The starting design is a 72-residue minibinder of four helices, and its target is an RNA polymerase sigma factor.

Target sequence: MDTVRDGAPADRREFADWVRPHLPAMARLAARLAPDAERDDVVQEALLRAWLKRRQYDEGKGTPTAWLLAITADRAGRARARGRPDVLARERQVEPVSDAGLDLRQALDRLTGRQRAAVDCVYFVGLTVAETAAVMRCAEGTVKSTLADARTRLRALLEVAG

Starting design: MSIEFLERLSKDELIDLLLIILHVTIEEGVGDREKIKKEWEYVRDNYDDILENYSKEELIELAQKYYKILNQ

Computed backbone of the complex, before any changes:
């Protein structure tokens, strides 16, 4: 059996065709995980990394979508870290509304980093639980419990806002 | 949904809120699930276009519309 051919593109044209259906999700994910970075640069770095690692893709371990999104998340995390030291002193400038309750920005800020990642993946990017687990590098059960906790906090926002 | 709350949000925050409302509505099974899922997919897939081309007032109206459906 020639395992070199299973699921891995052989040249740059095949690679381009292979990644093209996933580019919109990769771009959405990059925008969510590294909002201060150039989205196209993050996707470009992810594509370069995926090309260099294409022989390591294993159809038995996951879909091309999950694999490409995990690489994208890694590149987004590195891009976010490069910008982070200068923004640690940044303070929110929004005046709180004492009688109206929590706003959306405040509710999202109260999510843990893991909860925010899960919300970004599922609600905003539209990933499956399995794809989200690959991005977050955790079990699917962990994704489900994390989303349940995040949803509880978001429901409180929706009820107060109404 | 308080108009005061919605008016404090930026357009990108309003689109994020709309995605949350739509997805929660799908999960709760309220209203026409197929139509609401198509709306959620449309907003998700056209985020940048909506951010550029919709007014803040239009986004507030959409959020209020789907919030009412969620709470029927």
């Amino acid at each position: 059996m020639d395992t070199v051919r299973d699921g891995a593109p052989a040249d740059r044209r095949e690679f381009a065709d292979w990644v093209r259906p996933h580019l919109p999700a990769m771009a959405r994910l990059a925008a969510r995980l590294a909002p201060d970075a150039e989205r196209d640069d993050v996707v470009q770095e992810a594509l370069l990394r995926a090309w260099l690692k294409r022989r390591q893709y294993d159809e038995g371990k996951g879909t091309p979508t999950a694999w490409l999104l995990a690489i994208t998340a890694d590149r987004a995390g590195r891009a976010r870290a490069r910008g982070r030291p200068d923004v640690l002193a940044r303070e929110r400038q929004v005046e709180p509304v004492s009688d109206a309750g929590l706003d959306l920005r405040q509710a999202l800020d109260r999510l843990t980093g893991r909860q925010r990642a899960a919300v970004d993946c599922v609600y905003f990017v539209g990933l499956t639980v399995a794809e989200t687990a690959a991005v977050m590098r955790c079990a699917e059960g962990t994704v489900k419990s994390t989303l349940a906790d995040a949803r509880t906090r978001l429901r409180a926002l929706l009820e107060v806002a109404g | 949904m308080s108009i005061e709350f919605l008016e404090r949000l930026s357009k990108d925050e309003l689109i994020d809120l709309l995605l949350i409302i739509l997805h929660v509505t799908i999960e709760e099974g309220v209203g026409d699930r197929e139509k609401i899922k198509k709306e959620w997919e449309y907003v998700r897939d056209n985020y940048d276009d909506i951010l550029e081309n919709y007014s803040k007032e239009e986004l507030i109206e959409l959020a209020q519309k789907y919030y009412k459906i969620l709470n029927q």

The binder's second helix supplies much of the interface. Its L19, I20, I21 and H23 lie against a patch formed by target Y123, F124, L154 and L158, while its E13, D16, E27 and E28 pair with target R105, R32, R151 and R155, respectively. The third helix meets target Y123, V125, G126, R28 and R39. The binder's N-terminus and fourth helix sit by the target's C-terminal end.

All structures and binding changes described here are computed predictions, with nothing measured at the bench. Each round makes one edit to the best binder so far, called the reference.

## Round 1: M1→I

Binder M1, in the N-terminal loop, rests against target A161. M1→I is likely a large setback. The isoleucine only grazes target L158 and G162, and although binder L17 gains contact with L158, binder Y67 loses its packing and hydrogen bond there. A stiff, branched side chain may fit this corner less well than flexible methionine.

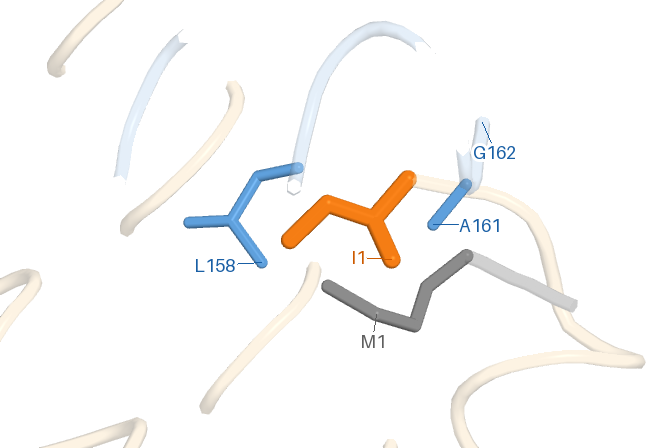
M1→I near target L158, A161 and G162, with the old side chain gray, the new one orange and target residues blue. Each close-up shows one of several predicted models, with close polar atoms joined by dashes; only those that persist from model to model count as bonds in the text.

## Round 2: H23→L

Binder H23, on helix 2, lies against target Y123. Of the reference and the H23→L variant, the better predicted binder is the reference, by far. Leucine touches both target V122 and Y123, so lost contact does not explain the result. Perhaps the site prefers a flat ring with a polar edge.

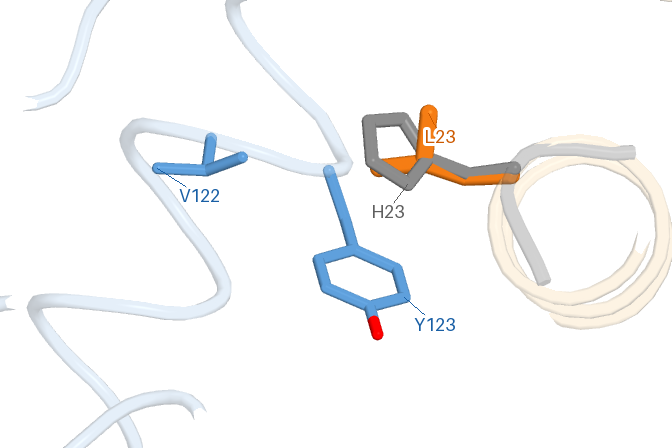
H23→L beside target V122 and Y123.

## Round 3: E28→K

Binder E28, on helix 2, forms a salt bridge with target R155. For the E28→K variant, the predicted strength of binding shrinks. Lysine finds no lasting partner, and binder E27 loses its hydrogen bond to target Y123. The likely cause is a positive charge placed beside an arginine that previously had an acid to pair with.

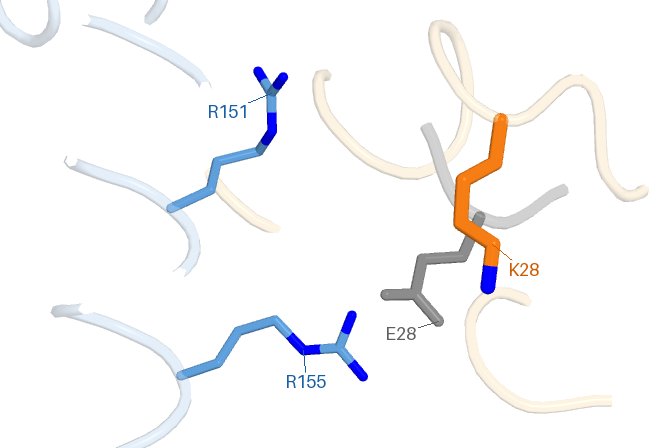
E28→K near target R151 and R155.

## Round 4: S2→L

Binder S2, in the N-terminal loop, makes a backbone-to-backbone hydrogen bond with target A161. The S2→L variant is modelled as a much worse binder than the reference. The hydrogen bond survives, as it needs no particular side chain, and the contacts leave the drop unexplained.

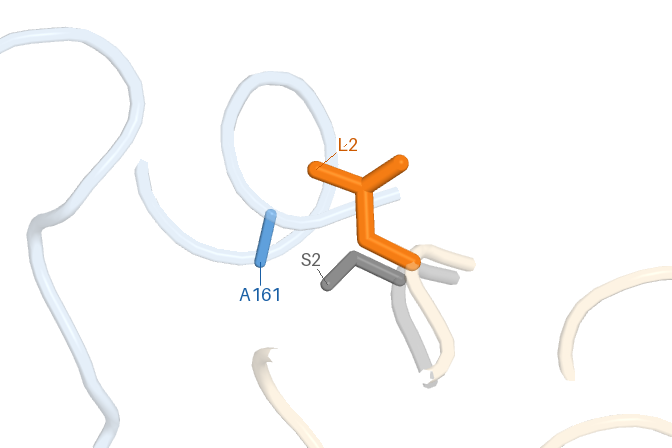
S2→L beside target A161.

## Round 5: Y47→L

Binder Y47, on helix 3, only brushes target R32. In silico, Y47→L should lower affinity for the target. Leucine makes no consistent contact. The tyrosine's light touch may matter, or its ring may support the binder's own fold. The starting design remains the reference.

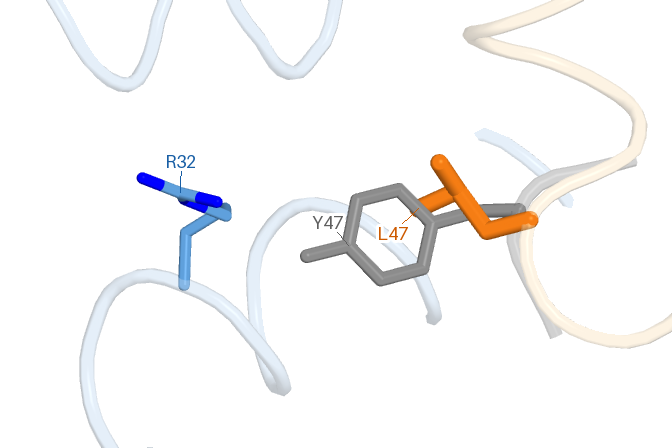
Y47→L near target R32.

## Round 6: H23→Y

This edit replaces binder H23, which leans on target Y123, with tyrosine. H23→Y is likely an improvement, and the variant becomes the reference. The new ring reaches target V122 as well as Y123, and binder I20 gains contact with target L158. Leucine at position 23 also reaches V122 and Y123 yet fares badly, so the benefit probably depends on a broad aromatic surface.

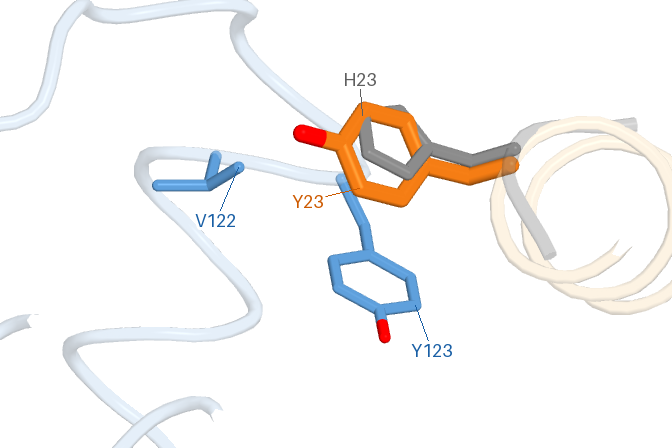
H23→Y beside target V122 and Y123.

## Round 7: E28→A

In the new reference, binder E28 lies along target R155 and pairs with its charge. Between the reference and the E28→A variant, the reference is expected to bind far better. Alanine scarcely reaches R155, and binder L70 and N71 also lose hold of it. The glutamate may position this arginine for helix 4 to engage.

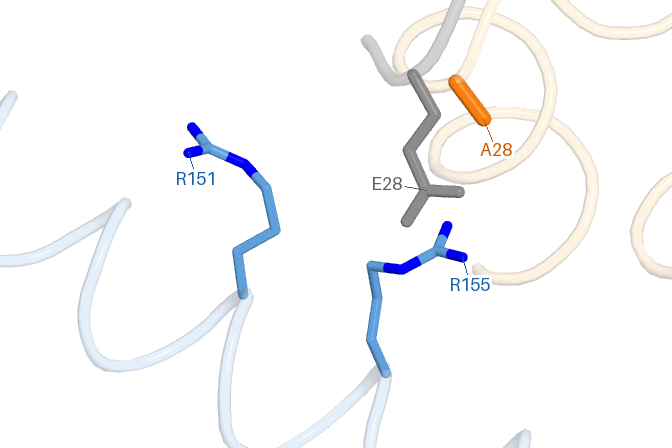
E28→A near target R151 and R155.

## Round 8: D16→Y

Binder D16, on helix 2, forms a salt bridge with target R32 and touches target F124. With D16→Y, computed binding weakens sharply. Tyrosine hydrogen-bonds to target R32 and R116 and lies against R32, L108 and F124. This wider reach apparently cannot replace a compact charge pair.

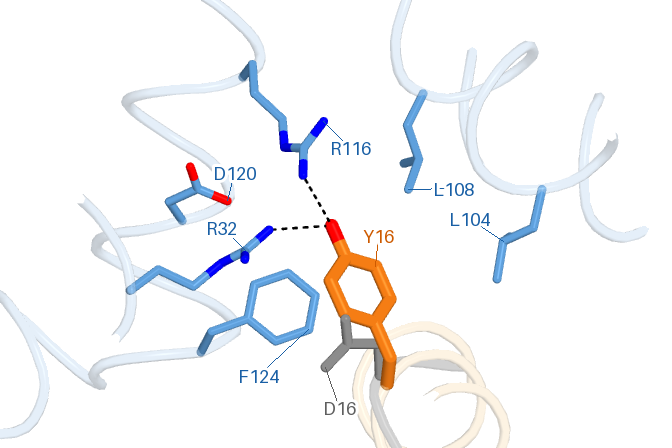
D16→Y among target R32, L108, R116 and F124.

## Round 9: R33→K

Binder R33, on helix 3, has no stable contact with the target. The R33→K variant is predicted to bind about as well as the reference. Lysine also stays clear and preserves the charge, which probably explains the tie. The edit is not kept.

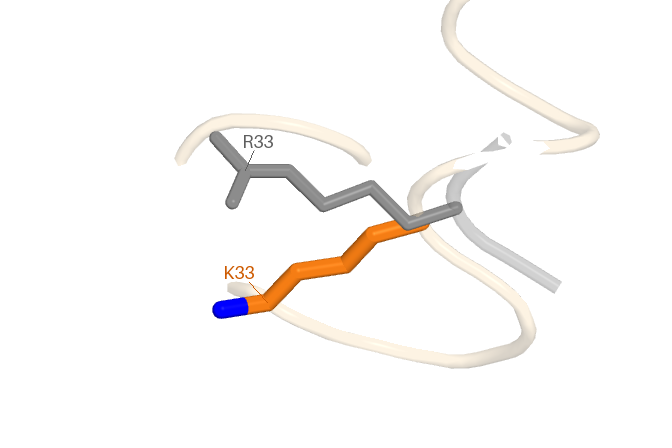
R33→K, with no target residue close enough to draw.

## Round 10: Y23→K

Binder Y23 covers target V122 and Y123. By computation, Y23→K should reduce affinity. Lysine still touches Y123 but gives up V122. A slender, charged chain is presumably a poor substitute for a ring here, in keeping with the other edits at this position.

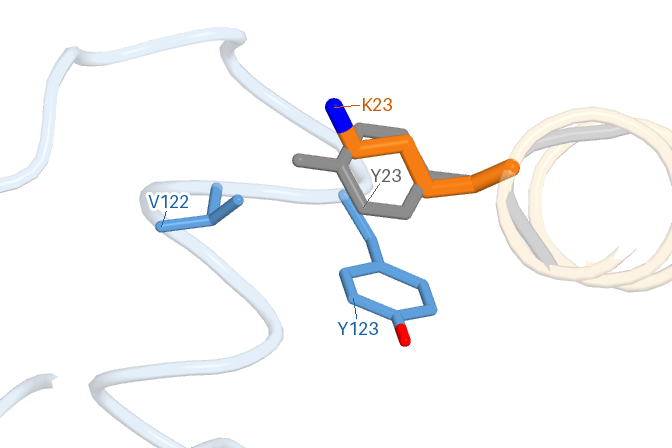
Y23→K beside target V122 and Y123.

## Round 11: F5→A

Binder F5, on helix 1, contacts target A161. F5→A is likely a wash, and the reference stands. Alanine leaves A161 and just skims target L102. Removing a whole ring at so little cost suggests that its contact contributes little.

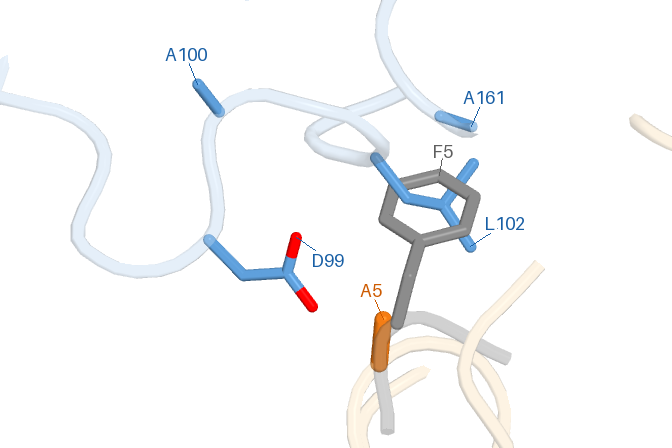
F5→A near target D99, A100, L102 and A161.

## Round 12: M1→F

Binder M1 now rests on target A161 and G162. Of the M1→F variant and the reference, the prediction strongly favors the reference. Phenylalanine keeps A161 and trades G162 for target L158. Since isoleucine also fares badly, methionine's slim, flexible shape seems to matter more than hydrophobicity alone.

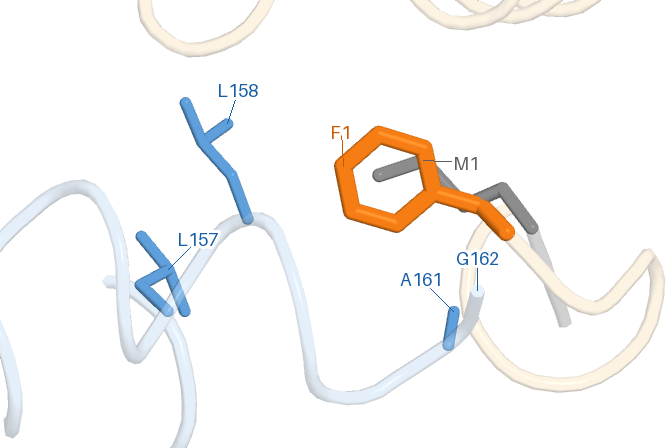
M1→F near target L157, L158, A161 and G162.

## Round 13: W40→M

Binder W40, on helix 3, hydrogen-bonds to the backbone of target Y123 and lies over target G126. For the W40→M variant, modelled binding falls steeply. Methionine holds neither contact, and binder R44 comes away from target R28. The indole probably matters twice over, offering an NH donor to the backbone and a flat face to the glycine.

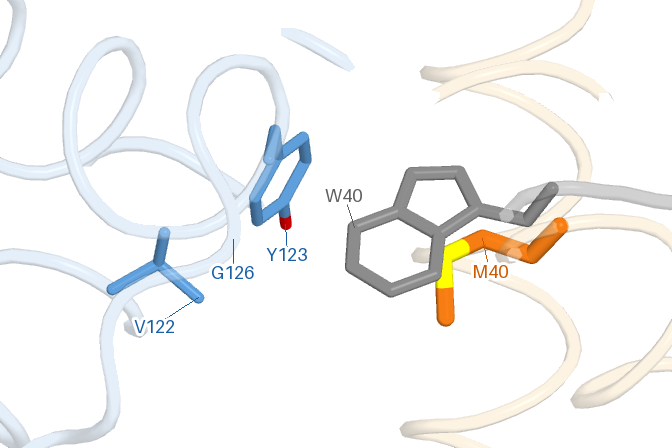
W40→M near target V122, Y123 and G126.

## Round 14: E13→K

Binder E13, early in helix 2, forms a salt bridge with target R105. The E13→K variant is expected to be about as good a binder as the reference, and is not carried forward. Lysine loses the bridge and settles against target L104. Either that contact compensates, or this charge pair is worth little.

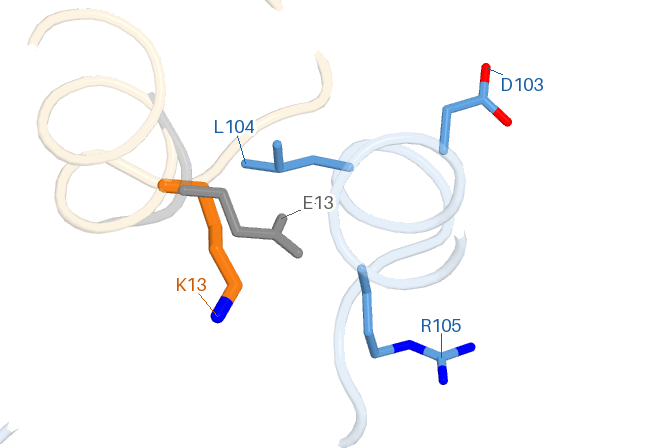
E13→K near target D103, L104 and R105.

## Round 15: E28→F

Here phenylalanine replaces binder E28, the salt-bridge partner of target R155. In silico, E28→F should lower affinity greatly. The ring lies against target R151 and R155, while binder M1 and S2 lose their contacts with target A161. With lysine, alanine and phenylalanine all falling short, the negative charge appears to be what counts.

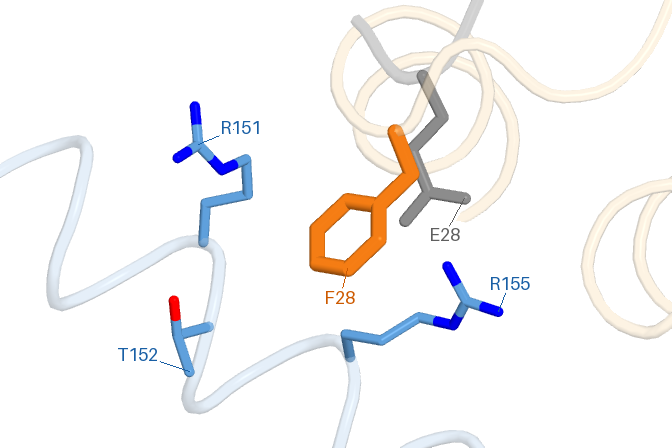
E28→F beside target R151, T152 and R155.

## Round 16: R44→W

Binder R44, on helix 3, lies against target V125 and R28, despite sharing the latter's positive charge. R44→W is likely a major setback. The tryptophan cannot be placed reliably in the model, so its contacts offer no explanation. A bulky, rigid ring may simply not fit.

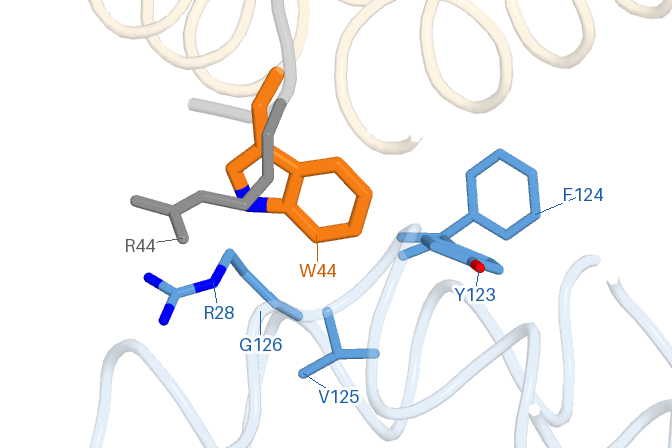
R44→W near target R28, F124, V125 and G126.

## Round 17: V24→M

Binder V24, on helix 2, touches target L158. Of the reference and the V24→M variant, the better predicted binder is the variant, which becomes the reference. Methionine keeps L158 and extends to target Y123, R151, L154 and R155. Binder I20 shifts from target L154 and L158 to Y123, and binder E13 loses its salt bridge. The longer chain probably fills a hollow, lined by hydrophobic residues and arginine stems, that valine is too short to occupy.

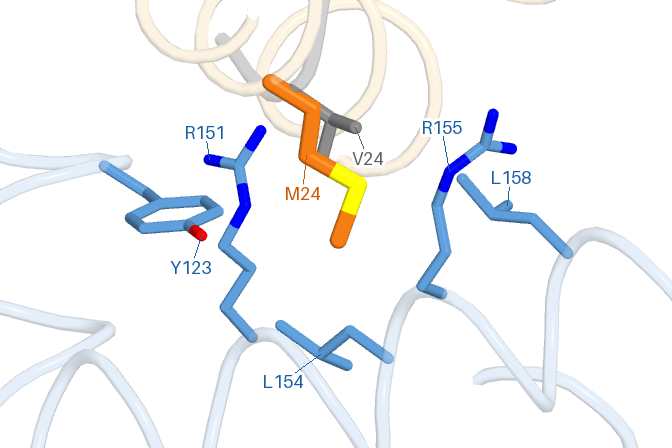
V24→M among target Y123, R151, L154, R155 and L158.

## Round 18: V30→A

Binder V30, in the loop after helix 2, has no regular partner on the target. For the V30→A variant, predicted binding holds about level. Alanine also stays off the target, which probably explains the tie, although a few contacts lapse elsewhere, including a salt bridge from binder E28 to target R151. The reference is unchanged.

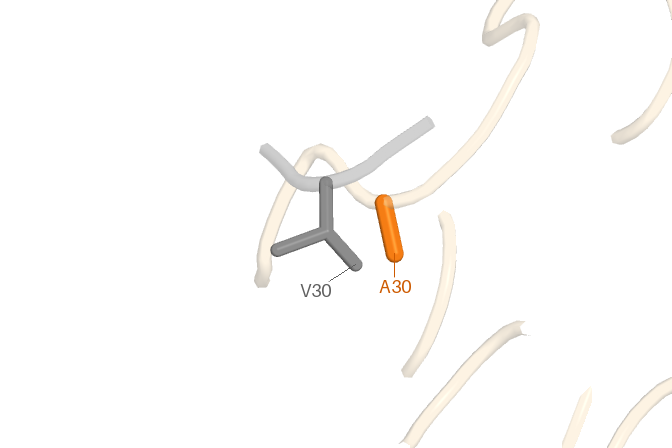
V30→A, with no target residue close enough to draw.

## Round 19: Y42→F

Binder Y42, on helix 3, makes no sustained target contact. The Y42→F variant is computed to bind about as well as the reference, and is not adopted. Phenylalanine does not engage the target either, so the hydroxyl seems dispensable.

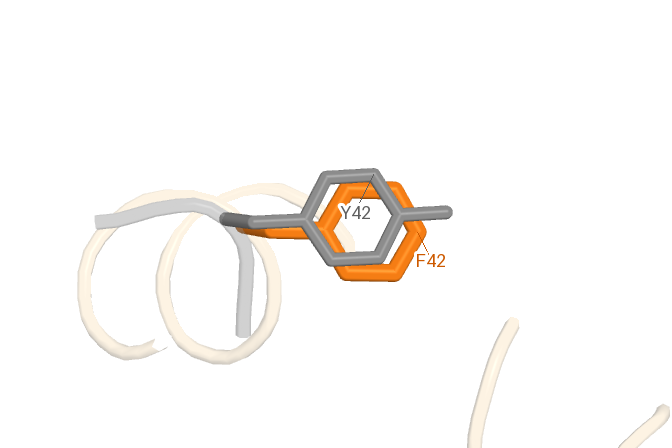
Y42→F, with no target residue near enough to show.

## What the target wants

The best design overall is the round 17 variant, which carries H23→Y and V24→M. Its interface is modelled with confidence, and it is predicted to bind far better than the starting design.

Final design: MSIEFLERLSKDELIDLLLIILYMTIEEGVGDREKIKKEWEYVRDNYDDILENYSKEELIELAQKYYKILNQ

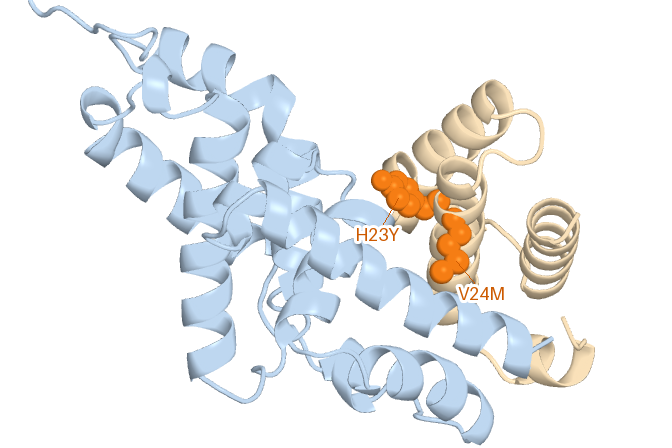
The final complex, with the target pale blue, the binder pale orange and the changed binder side chains Y23 and M24 as orange spheres.

The predictions favor a second helix that fits the surface around target Y123 closely. Binder position 23 does best with an aromatic ring, tyrosine among those tried, against target V122 and Y123. Position 24 benefits from a long, flexible hydrophobic chain that reaches between target Y123 and the helix bearing L154 and L158.

Around this center, they favor acids at binder positions 16 and 28, facing target R32 and R155, and tryptophan at 40 to meet the backbone of target Y123. They also favor keeping binder M1, S2, R44 and Y47, though the reasons are less clear. Binder positions 5, 13, 30, 33 and 42 each tolerate the one edit tried.

The changes to avoid, on these predictions, are removing either key acid, putting leucine or lysine at binder position 23, and placing branched or aromatic hydrophobic side chains at the N-terminus. Touching more of the target is not enough, as D16→Y and H23→L show: predicted binding improves where the added contact also appears to suit the site in shape and chemistry.